A phenylalanine on a β-strand, with a short loop and several helical residues nearby, is the landmark of this site on the target, a DUF2007 domain-containing protein from Bacteroidota. The binder is an antibody Fv. Every structure here is predicted, and every statement about binding is inferred from those predictions, with nothing measured.

Target sequence: MDLVTIRSFDSYIDANIILGRLQEEGIVCFLKDEYTATILSNAIGNIKLVVPENQAERAKELLQQFDGEQKLP

Starting Fv: VH: QVQLQQSGPGLVKPSQTLSLTCAISGDSITKLGVWWNWIRQSPSRGLEWLGRIRYFLGWKNDYALSVKSRITINPDTSKNQFSLQLNSVTPEDTAVYYCARTSYNSEPGFDIWGQGTLVTVSS VL: DIQMTQSPSSLSASVGDRVTITCRASQTVYYNLAWYQQKPGKAPKLLIYAAELRASGVPSRFSGSGSGTDFTLTISSLQPEDFATYYCQQFNKGWTFGQGTKVEIK

Backbone model:
């Protein structure tokens, strides 16, 4: 079973909010930091949210649902 | 390399409070995506998760229902430690107590464990 | 509360044998399942996370499979150092462990 990236973040705070919401829905998910920079490096969209490939479609649907909630005025 | 070092007394009298401390090295108690857990193990009950703490926009605690009325887990950020207090203990609380890490930034599960502390509740 | 039931409670096997341990959840835990190895006097060691993924440093003879309610840990060729008790653990709702499976080497 492969892991697939369903979203990238440049902030661990934002990533942890989404991670927690997906976990509440039974999604196996965790964060991978592909760019383990030196102390001087900034986070630049390198935090990857990964899920098992057989949960990716459901996870993406949930993310779209969460995105719709954020756009309300 | 992350290590967890436990300390605390191994003998507690019934009705008193069990107190243990877990010192963290190689990681920060406030690291995002990381939870700090207490787990115990006894021959009669097996492995039993007791509770956890994390820092994310403030401190958050989760406790097992079986001990929720008696348990407290507190951080000490200045010492990079967290503690377990279990009130009103009985001999049924006799177990080996472990602290353990869960990191959603690596391999989810209890990936780092303390060495374990046998706590005996006896008169 | 999600109950985890392991089978068998214990087994004896010879070096080189294929060993299979099963774990059943009382309700779906999706892929939120881990397996641990514990040797006497030591803390458990994470073997498998997300039902099927090996933790770093775990030999390839260990594999996990399953989803939902039924899960399996397989040791493809048992080695003398694999004498231990194995636990499954769900982390979908709460954190509950199976009762353990003791593997004894003949």
């Amino acid at each position: 079973m492969d892991l697939v990236t369903i979203r990238s973040f440049d902030s661990y705070i934002d990533a942890n909010i989404i991670l927690g919401r997906l976990q509440e829905e039974g999604i196996v998910c965790f964060l991978k930091d592909e760019y383990t920079a030196t102390i001087l490096s900034n986070a630049i969209g390198n935090i990857k949210l990964v899920v098992p490939e057989n949960q990716a479609e459901r996870a993406k649907e949930l993310l779209q649902q969460f995105d719709g909630e954020q756009k309300l005025p | 390399q992350v290590q967890l070092q436990q300390s605390g007394p191994g003998l507690v009298k019934p009705s008193q409070t069990l107190s243990l401390t877990c010192a963290i090295s190689g990681d920060s108690i406030t690291k995002l995506g990381v939870w700090w857990n207490w787990i115990r193990q006894s021959p009669s009950r097996g492995l039993e998760w007791l509770g956890r703490i994390r820092y994310f926009l403030g401190w958050k605690n989760d406790y097992a229902l079986s001990v929720k009325s008696r348990i407290t887990i507190n951080p000490d950020t200045s010492k990079n430690q967290f503690s377990l207090q279990l009130n009103s203990v009985t001999p049924e609380d006799t177990a080996v107590y472990y602290c353990a890490r869960t990191s959603y930034n690596s391999e989810p599960g209890f990936d780092i464990w303390g060495q374990g502390t046998l706590v005996t509740v006896s008169s | 509360d999600i109950q985890m039931t392991q089978s068998p409670s214990s087994l004896s096997a010879s070096v080189g044998d294929r060993v299979t341990i099963t774990c059943r959840a009382s309700q779906t835990v999706y892929y939120n399942l881990a397996w641990y190895q514990q040797k006497p006097g030591k803390a458990p060691k994470l073997l498998i996370y997300a039902a099927e993924l090996r933790a770093s440093g775990v030999p390839s003879r260990f594999s996990g499979s399953g989803s939902g309610t039924d899960f399996t840990l397989t040791i493809s060729s048992l080695q003398p150092e694999d004498f231990a008790t194995y636990y499954c653990q769900q982390f979908n709702k709460g954190w509950t462990f199976g009762q353990g499976t003791k593997v004894e080497i003949k």

H: and L: mark heavy- and light-chain residues, numbered sequentially along each chain rather than by an antibody scheme. Residues without a prefix belong to the target. Each variant is compared with the parent sequence, the best design up to that point. The starting Fv has no reliable placement on the target.

With H:Y104V + H:N105L + L:Y30F, computed binding goes down. Two polar CDR-H3 side chains become aliphatic, and a CDR-L1 ring loses its hydroxyl. Neither parent nor variant docks convincingly, so contacts cannot explain the drop.

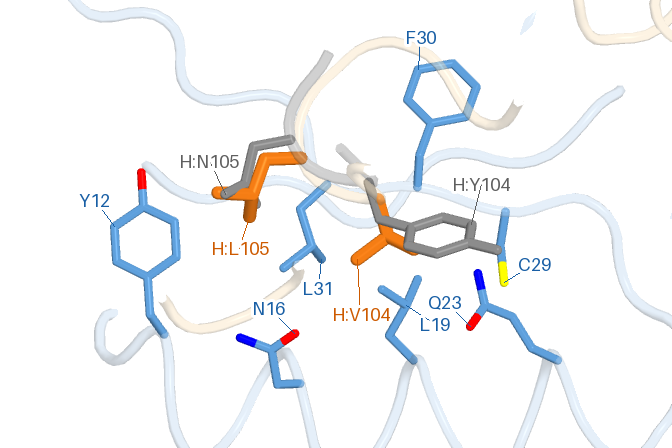
H:Y104V + H:N105L near Y12, L19, Q23, F30 and L31, with old side chains in gray, new ones in orange and target residues in blue. These views use one predicted model apiece and draw its polar contacts as dashes; the text follows the consensus of the predictions, so the two can differ.

H:F56H + H:P108L is predicted to diminish binding. It puts a more polar ring in CDR-H2 and removes proline's backbone constraint from CDR-H3. The binding mode stays unresolved.

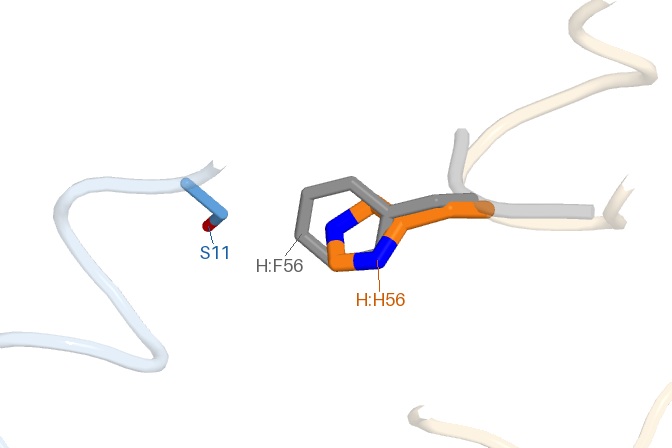
H:F56H beside S11, with the old binder laid onto the new pose.

The pair H:F56D + H:N105S is computed to be unfavorable. A carboxylate replaces the hydrophobic CDR-H2 ring and a CDR-H3 side chain shortens, again with no trustworthy complex to interpret.

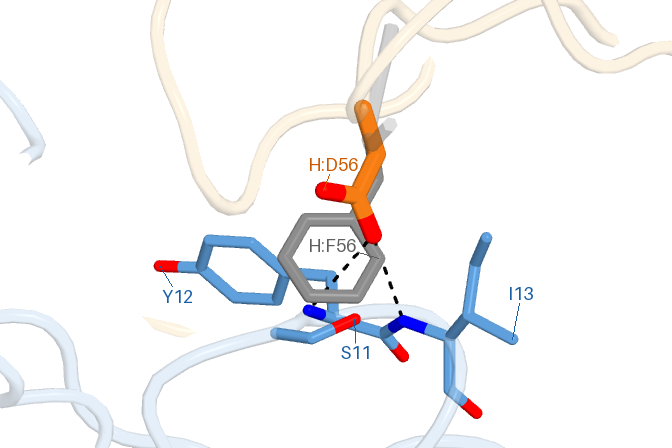
H:F56D with S11, Y12 and I13, the old binder superposed on the new pose.

For H:S106D + L:N32D + L:A50T, computed binding falls. Adding two negative charges and a branched CDR-L2 residue leaves the placement of the Fv uncertain.

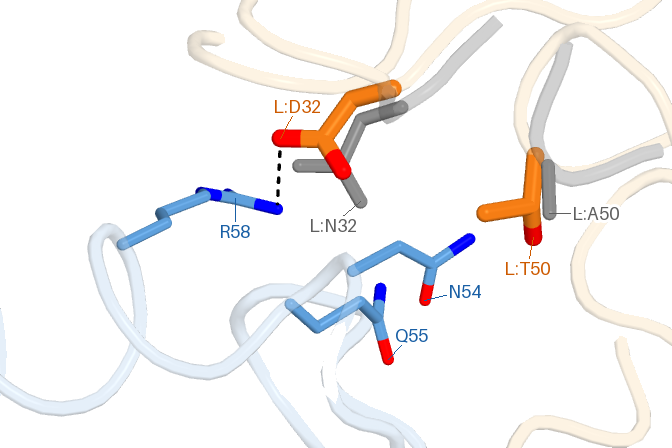
L:N32D + L:A50T near N54, Q55 and R58, with the old binder overlaid on the new pose.

H:P108V alone is predicted to diminish binding. No dependable contacts are available before or after. Both variants that replace this proline fare worse, so its ring may help shape CDR-H3.

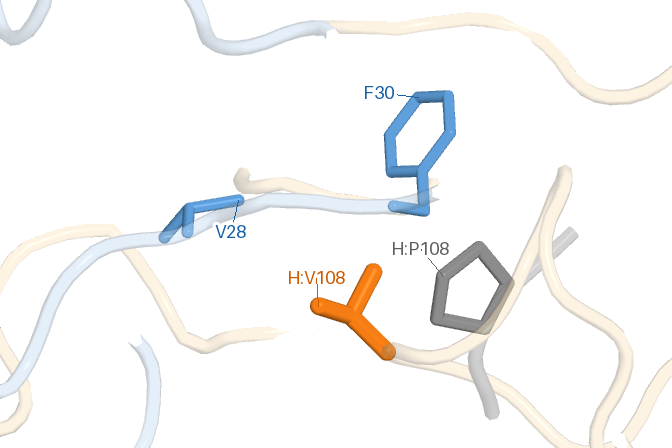
H:P108V beside V28 and F30.

L:N92G leaves computed binding about the same. The new CDR-L3 glycine makes no consistent contact with the target, and the starting Fv remains the parent sequence.

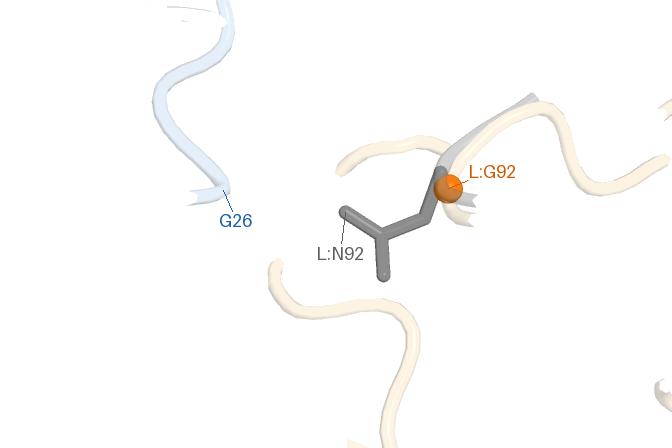
L:N92G near G26.

With H:F56L + H:S103D + L:V29I, computed binding goes up, and all three changes are carried forward. The previously unplaced Fv now has a defined pose, in which H:L56 rests against the helical residues I13, N16 and I17. Leucine plausibly fits the two isoleucines better than a rigid phenylalanine or the polar histidine and aspartate. Neither H:D103 nor L:I29 holds a target contact, but either could shape its loop, so the credit cannot be assigned to one change.

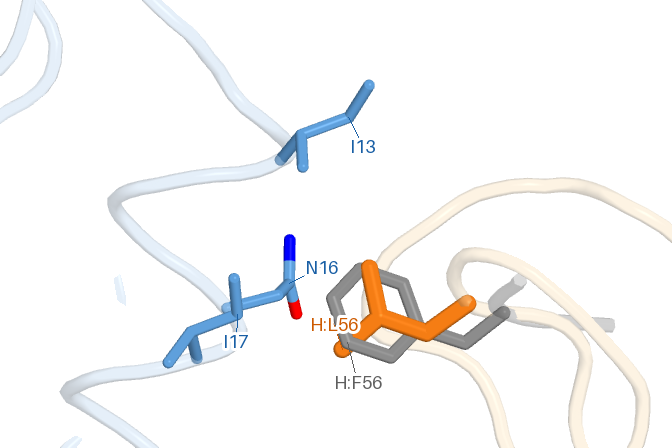
H:F56L against I13, N16 and I17.

H:N105D + L:Y30I + L:N32P is computed to be strongly unfavorable. In the parent sequence, H:N105 grazes Y12 and L31, while L:Y30 and L:N32 lie against the target's loop at G26 and V28, respectively. The variant loses its defined pose. Removing a ring and inserting proline may disrupt the fit of CDR-L1, although the new charge near L31 could also contribute.

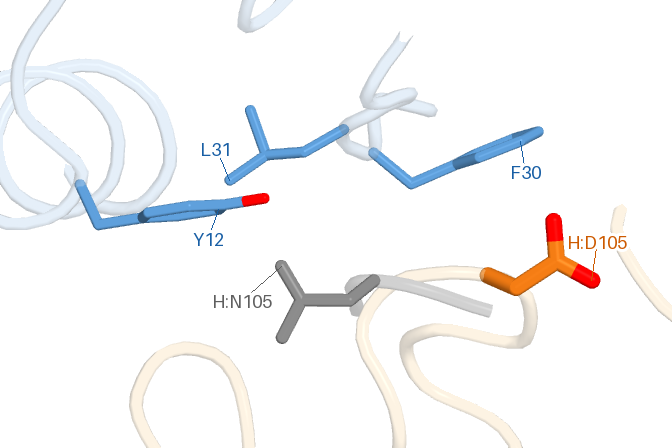
H:N105D near Y12, F30 and L31, with the variant laid onto the earlier design's pose.

H:E107L is computed to be roughly neutral and is not kept. The CDR-H3 glutamate has no lasting contact, whereas leucine brushes F30. Elsewhere, L:F91 gains packing against V28, but L:Y31 loses its hydrogen bond to N54. The gains and the loss may cancel.

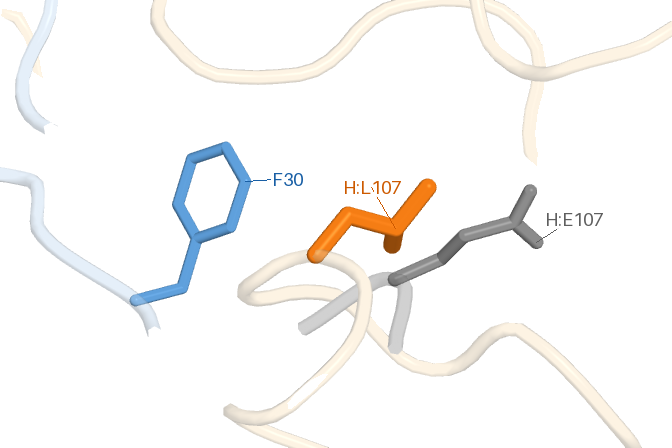
H:E107L beside F30.

With H:L32R, computed binding drops sharply. This CDR-H1 leucine nestles against Y12 and I13, and with arginine the Fv can no longer be placed reliably. A long, charged side chain is probably a poor match for that aromatic and aliphatic patch, where it would have to give up favorable contact with water.

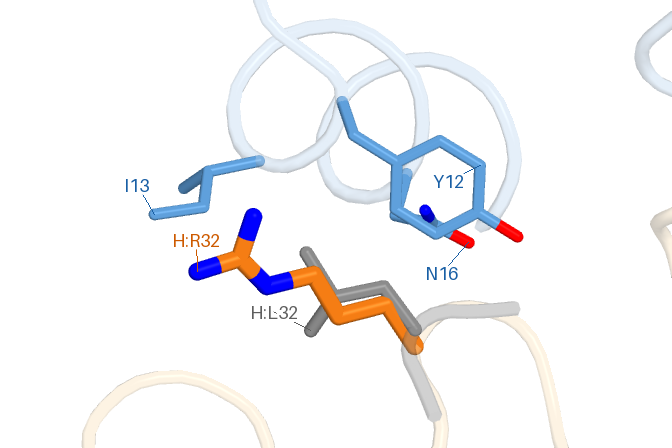
H:L32R with Y12, I13 and N16.

H:Y104W is predicted to diminish binding greatly. The tyrosine lies against L19 and Q23, and its backbone forms a hydrogen bond with the backbone of L31. Tryptophan leaves no convincing pose. Its larger ring may not fit while the main chains stay paired, which suggests that being aromatic is not enough here.

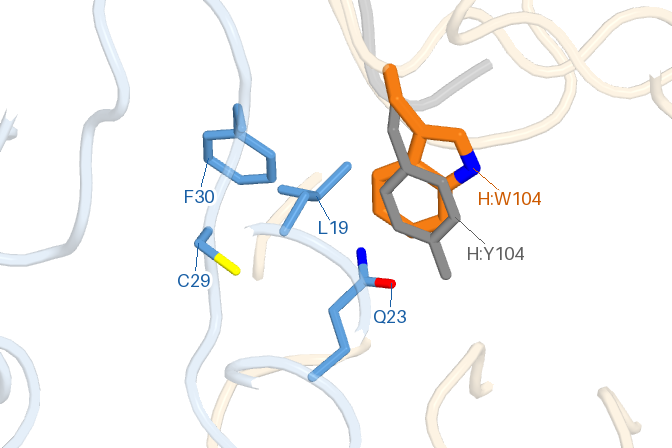
H:Y104W among L19, Q23, C29 and F30.

For H:L32F + H:G33N + H:S106T, computed binding goes far down and the pose becomes uncertain. In the parent sequence, H:L32 covers Y12 and I13, H:G33 makes a backbone hydrogen bond to N16, and H:S106 just reaches F30. Extra bulk at the two CDR-H1 positions may keep that backbone away from the helix, though this variant does not separate the three changes.

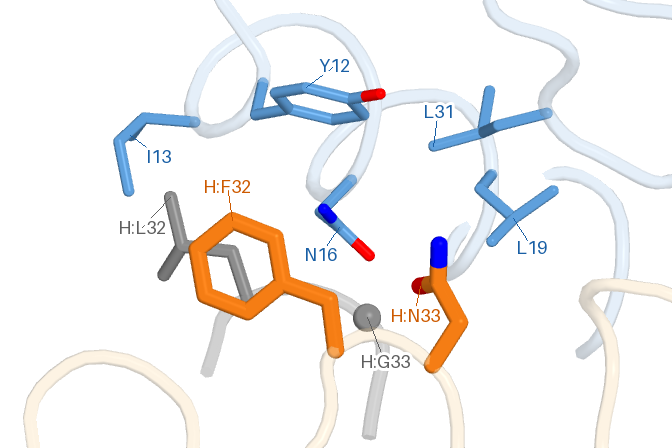
H:L32F + H:G33N near Y12, I13, N16, L19 and L31.

L:W95L is predicted to boost binding and joins the parent sequence. Neither tryptophan nor leucine steadily touches the target from this CDR-L3 position, so the contacts do not explain the gain. One possibility is that the smaller side chain lets neighboring loops settle better.

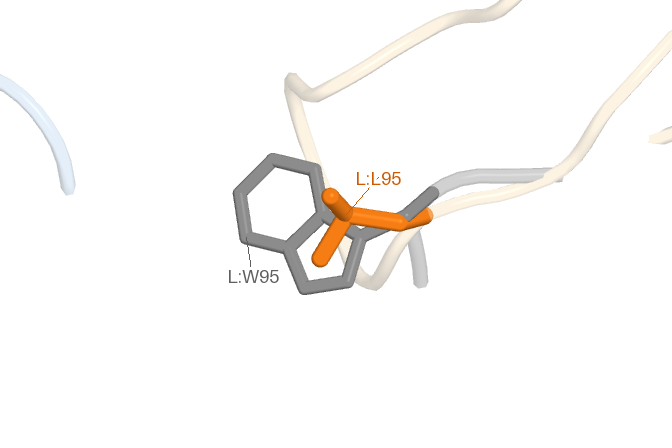
L:W95L, with no target residue close enough to draw.

H:L57F is computed to be highly unfavorable. Both side chains pack against I13 from CDR-H2, but in the variant L:Y31 loses its packing with Q55. The bulkier ring may shift the Fv enough to loosen a light-chain contact. Keeping a local contact evidently does not guarantee that the rest of the interface holds.

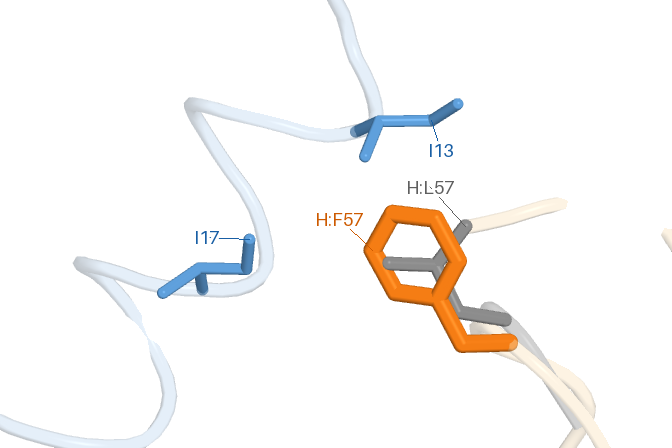
H:L57F beside I13 and I17.

When H:E107L is made on the parent sequence carrying L:W95L, computed binding rises, and the change is kept. As before, leucine lightly touches F30 where glutamate has no steady partner, and L:F91 gains contact with V28. This time there is no accompanying loss of the hydrogen bond between L:Y31 and N54. That difference may explain why the same change is neutral in one background and helpful in another.

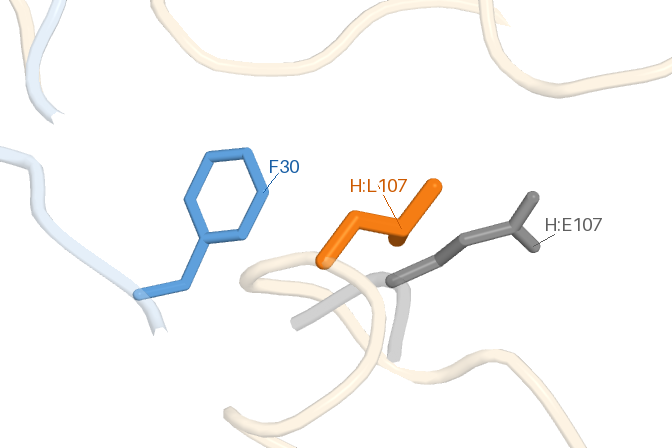
H:E107L next to F30.

H:Y104Q + H:S106M + L:N32L sends computed binding steeply down, leaving no reliable pose. In the parent sequence, H:Y104 packs against L19, Q23 and F30 while pairing with the L31 backbone, and H:S106 skims F30 and L31. L:N32 touches V28 and hydrogen-bonds to the backbone of G26. Glutamine lacks tyrosine's broad ring, methionine needs more room than serine, and a leucine side chain cannot form hydrogen bonds. Any of these could contribute.

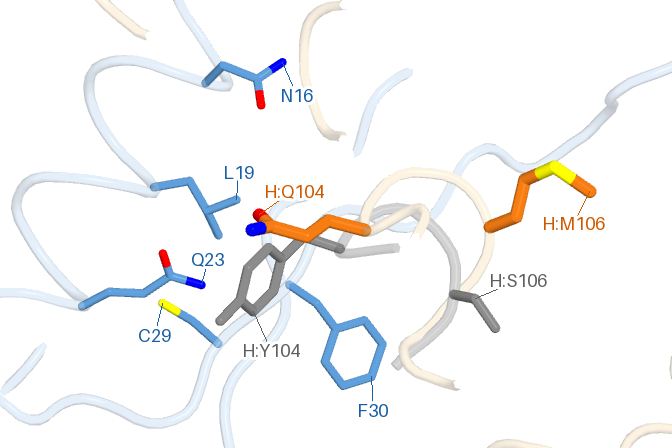
H:Y104Q + H:S106M with N16, L19, Q23, C29 and F30.

H:S106T + H:F110L is computed to be favorable, and both changes are retained. Threonine makes the same glancing contacts with F30 and L31 as serine, and neither H:F110 nor H:L110 consistently reaches the target. The contacts therefore offer no explanation, though either change might adjust packing within CDR-H3. The result also suggests that the earlier loss with H:L32F + H:G33N + H:S106T owes more to its CDR-H1 changes.

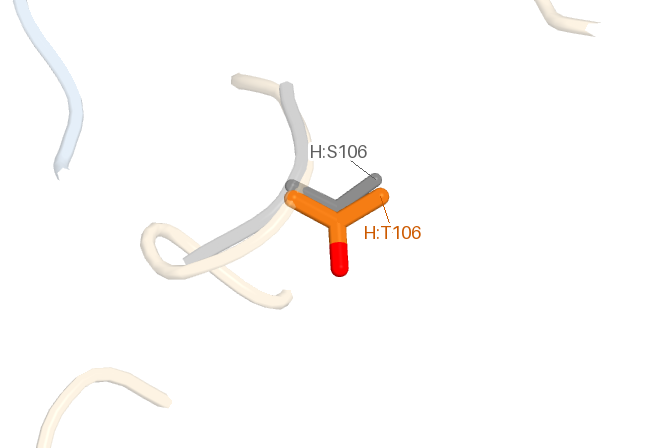
H:S106T, with no target residue near enough to be shown.

The best design overall carries H:F56L + H:S103D + H:S106T + H:E107L + H:F110L + L:V29I + L:W95L. Its computed binding is far above that of the starting Fv, and its interface is predicted with confidence.

Final Fv: VH: QVQLQQSGPGLVKPSQTLSLTCAISGDSITKLGVWWNWIRQSPSRGLEWLGRIRYLLGWKNDYALSVKSRITINPDTSKNQFSLQLNSVTPEDTAVYYCARTDYNTLPGLDIWGQGTLVTVSS VL: DIQMTQSPSSLSASVGDRVTITCRASQTIYYNLAWYQQKPGKAPKLLIYAAELRASGVPSRFSGSGSGTDFTLTISSLQPEDFATYYCQQFNKGLTFGQGTKVEIK

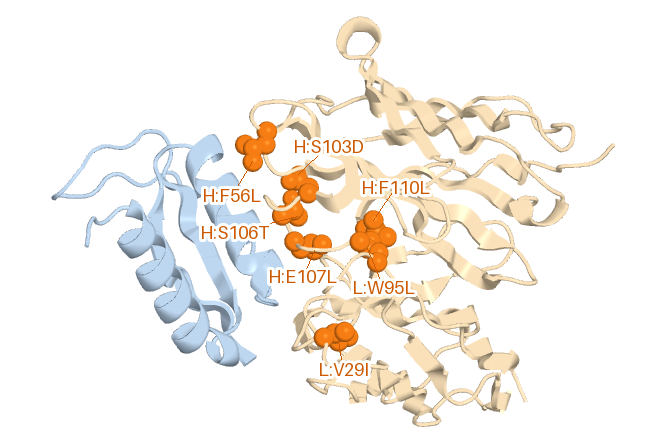
The whole final complex, with the target in pale blue, the binder in pale orange and side chains that differ from the start as orange spheres.

The predictions favor a binder that covers the helix from Y12 to I17 with medium-sized aliphatic side chains. H:L32, H:L56 and H:L57 all meet I13, while H:G33 brings its backbone to N16. On the strand, they favor H:Y104, which spans L19, Q23 and F30 and pairs with the L31 backbone. H:P108 and the framework residue L:Y49 add ring surfaces against F30.

In the model, the light chain holds the loop at G26 and V28 through the aromatic L:Y30 and L:F91 and the small, hydrogen-bonding L:N32. L:Y31 packs against M1, N54 and Q55 and hydrogen-bonds to N54, while L:E52 and L:L53 meet M1 and L3, respectively. None of these light-chain positions is tested alone. Residues with little or no target contact matter too: the predictions favor L:L95 and, alongside it, H:L107.

The clearest things to avoid for predicted binding are arginine in place of H:L32, bulkier aromatics in place of H:L57 or H:Y104, and loss of H:P108. Combined changes also argue, less directly, for keeping H:G33, L:Y30 and L:N32.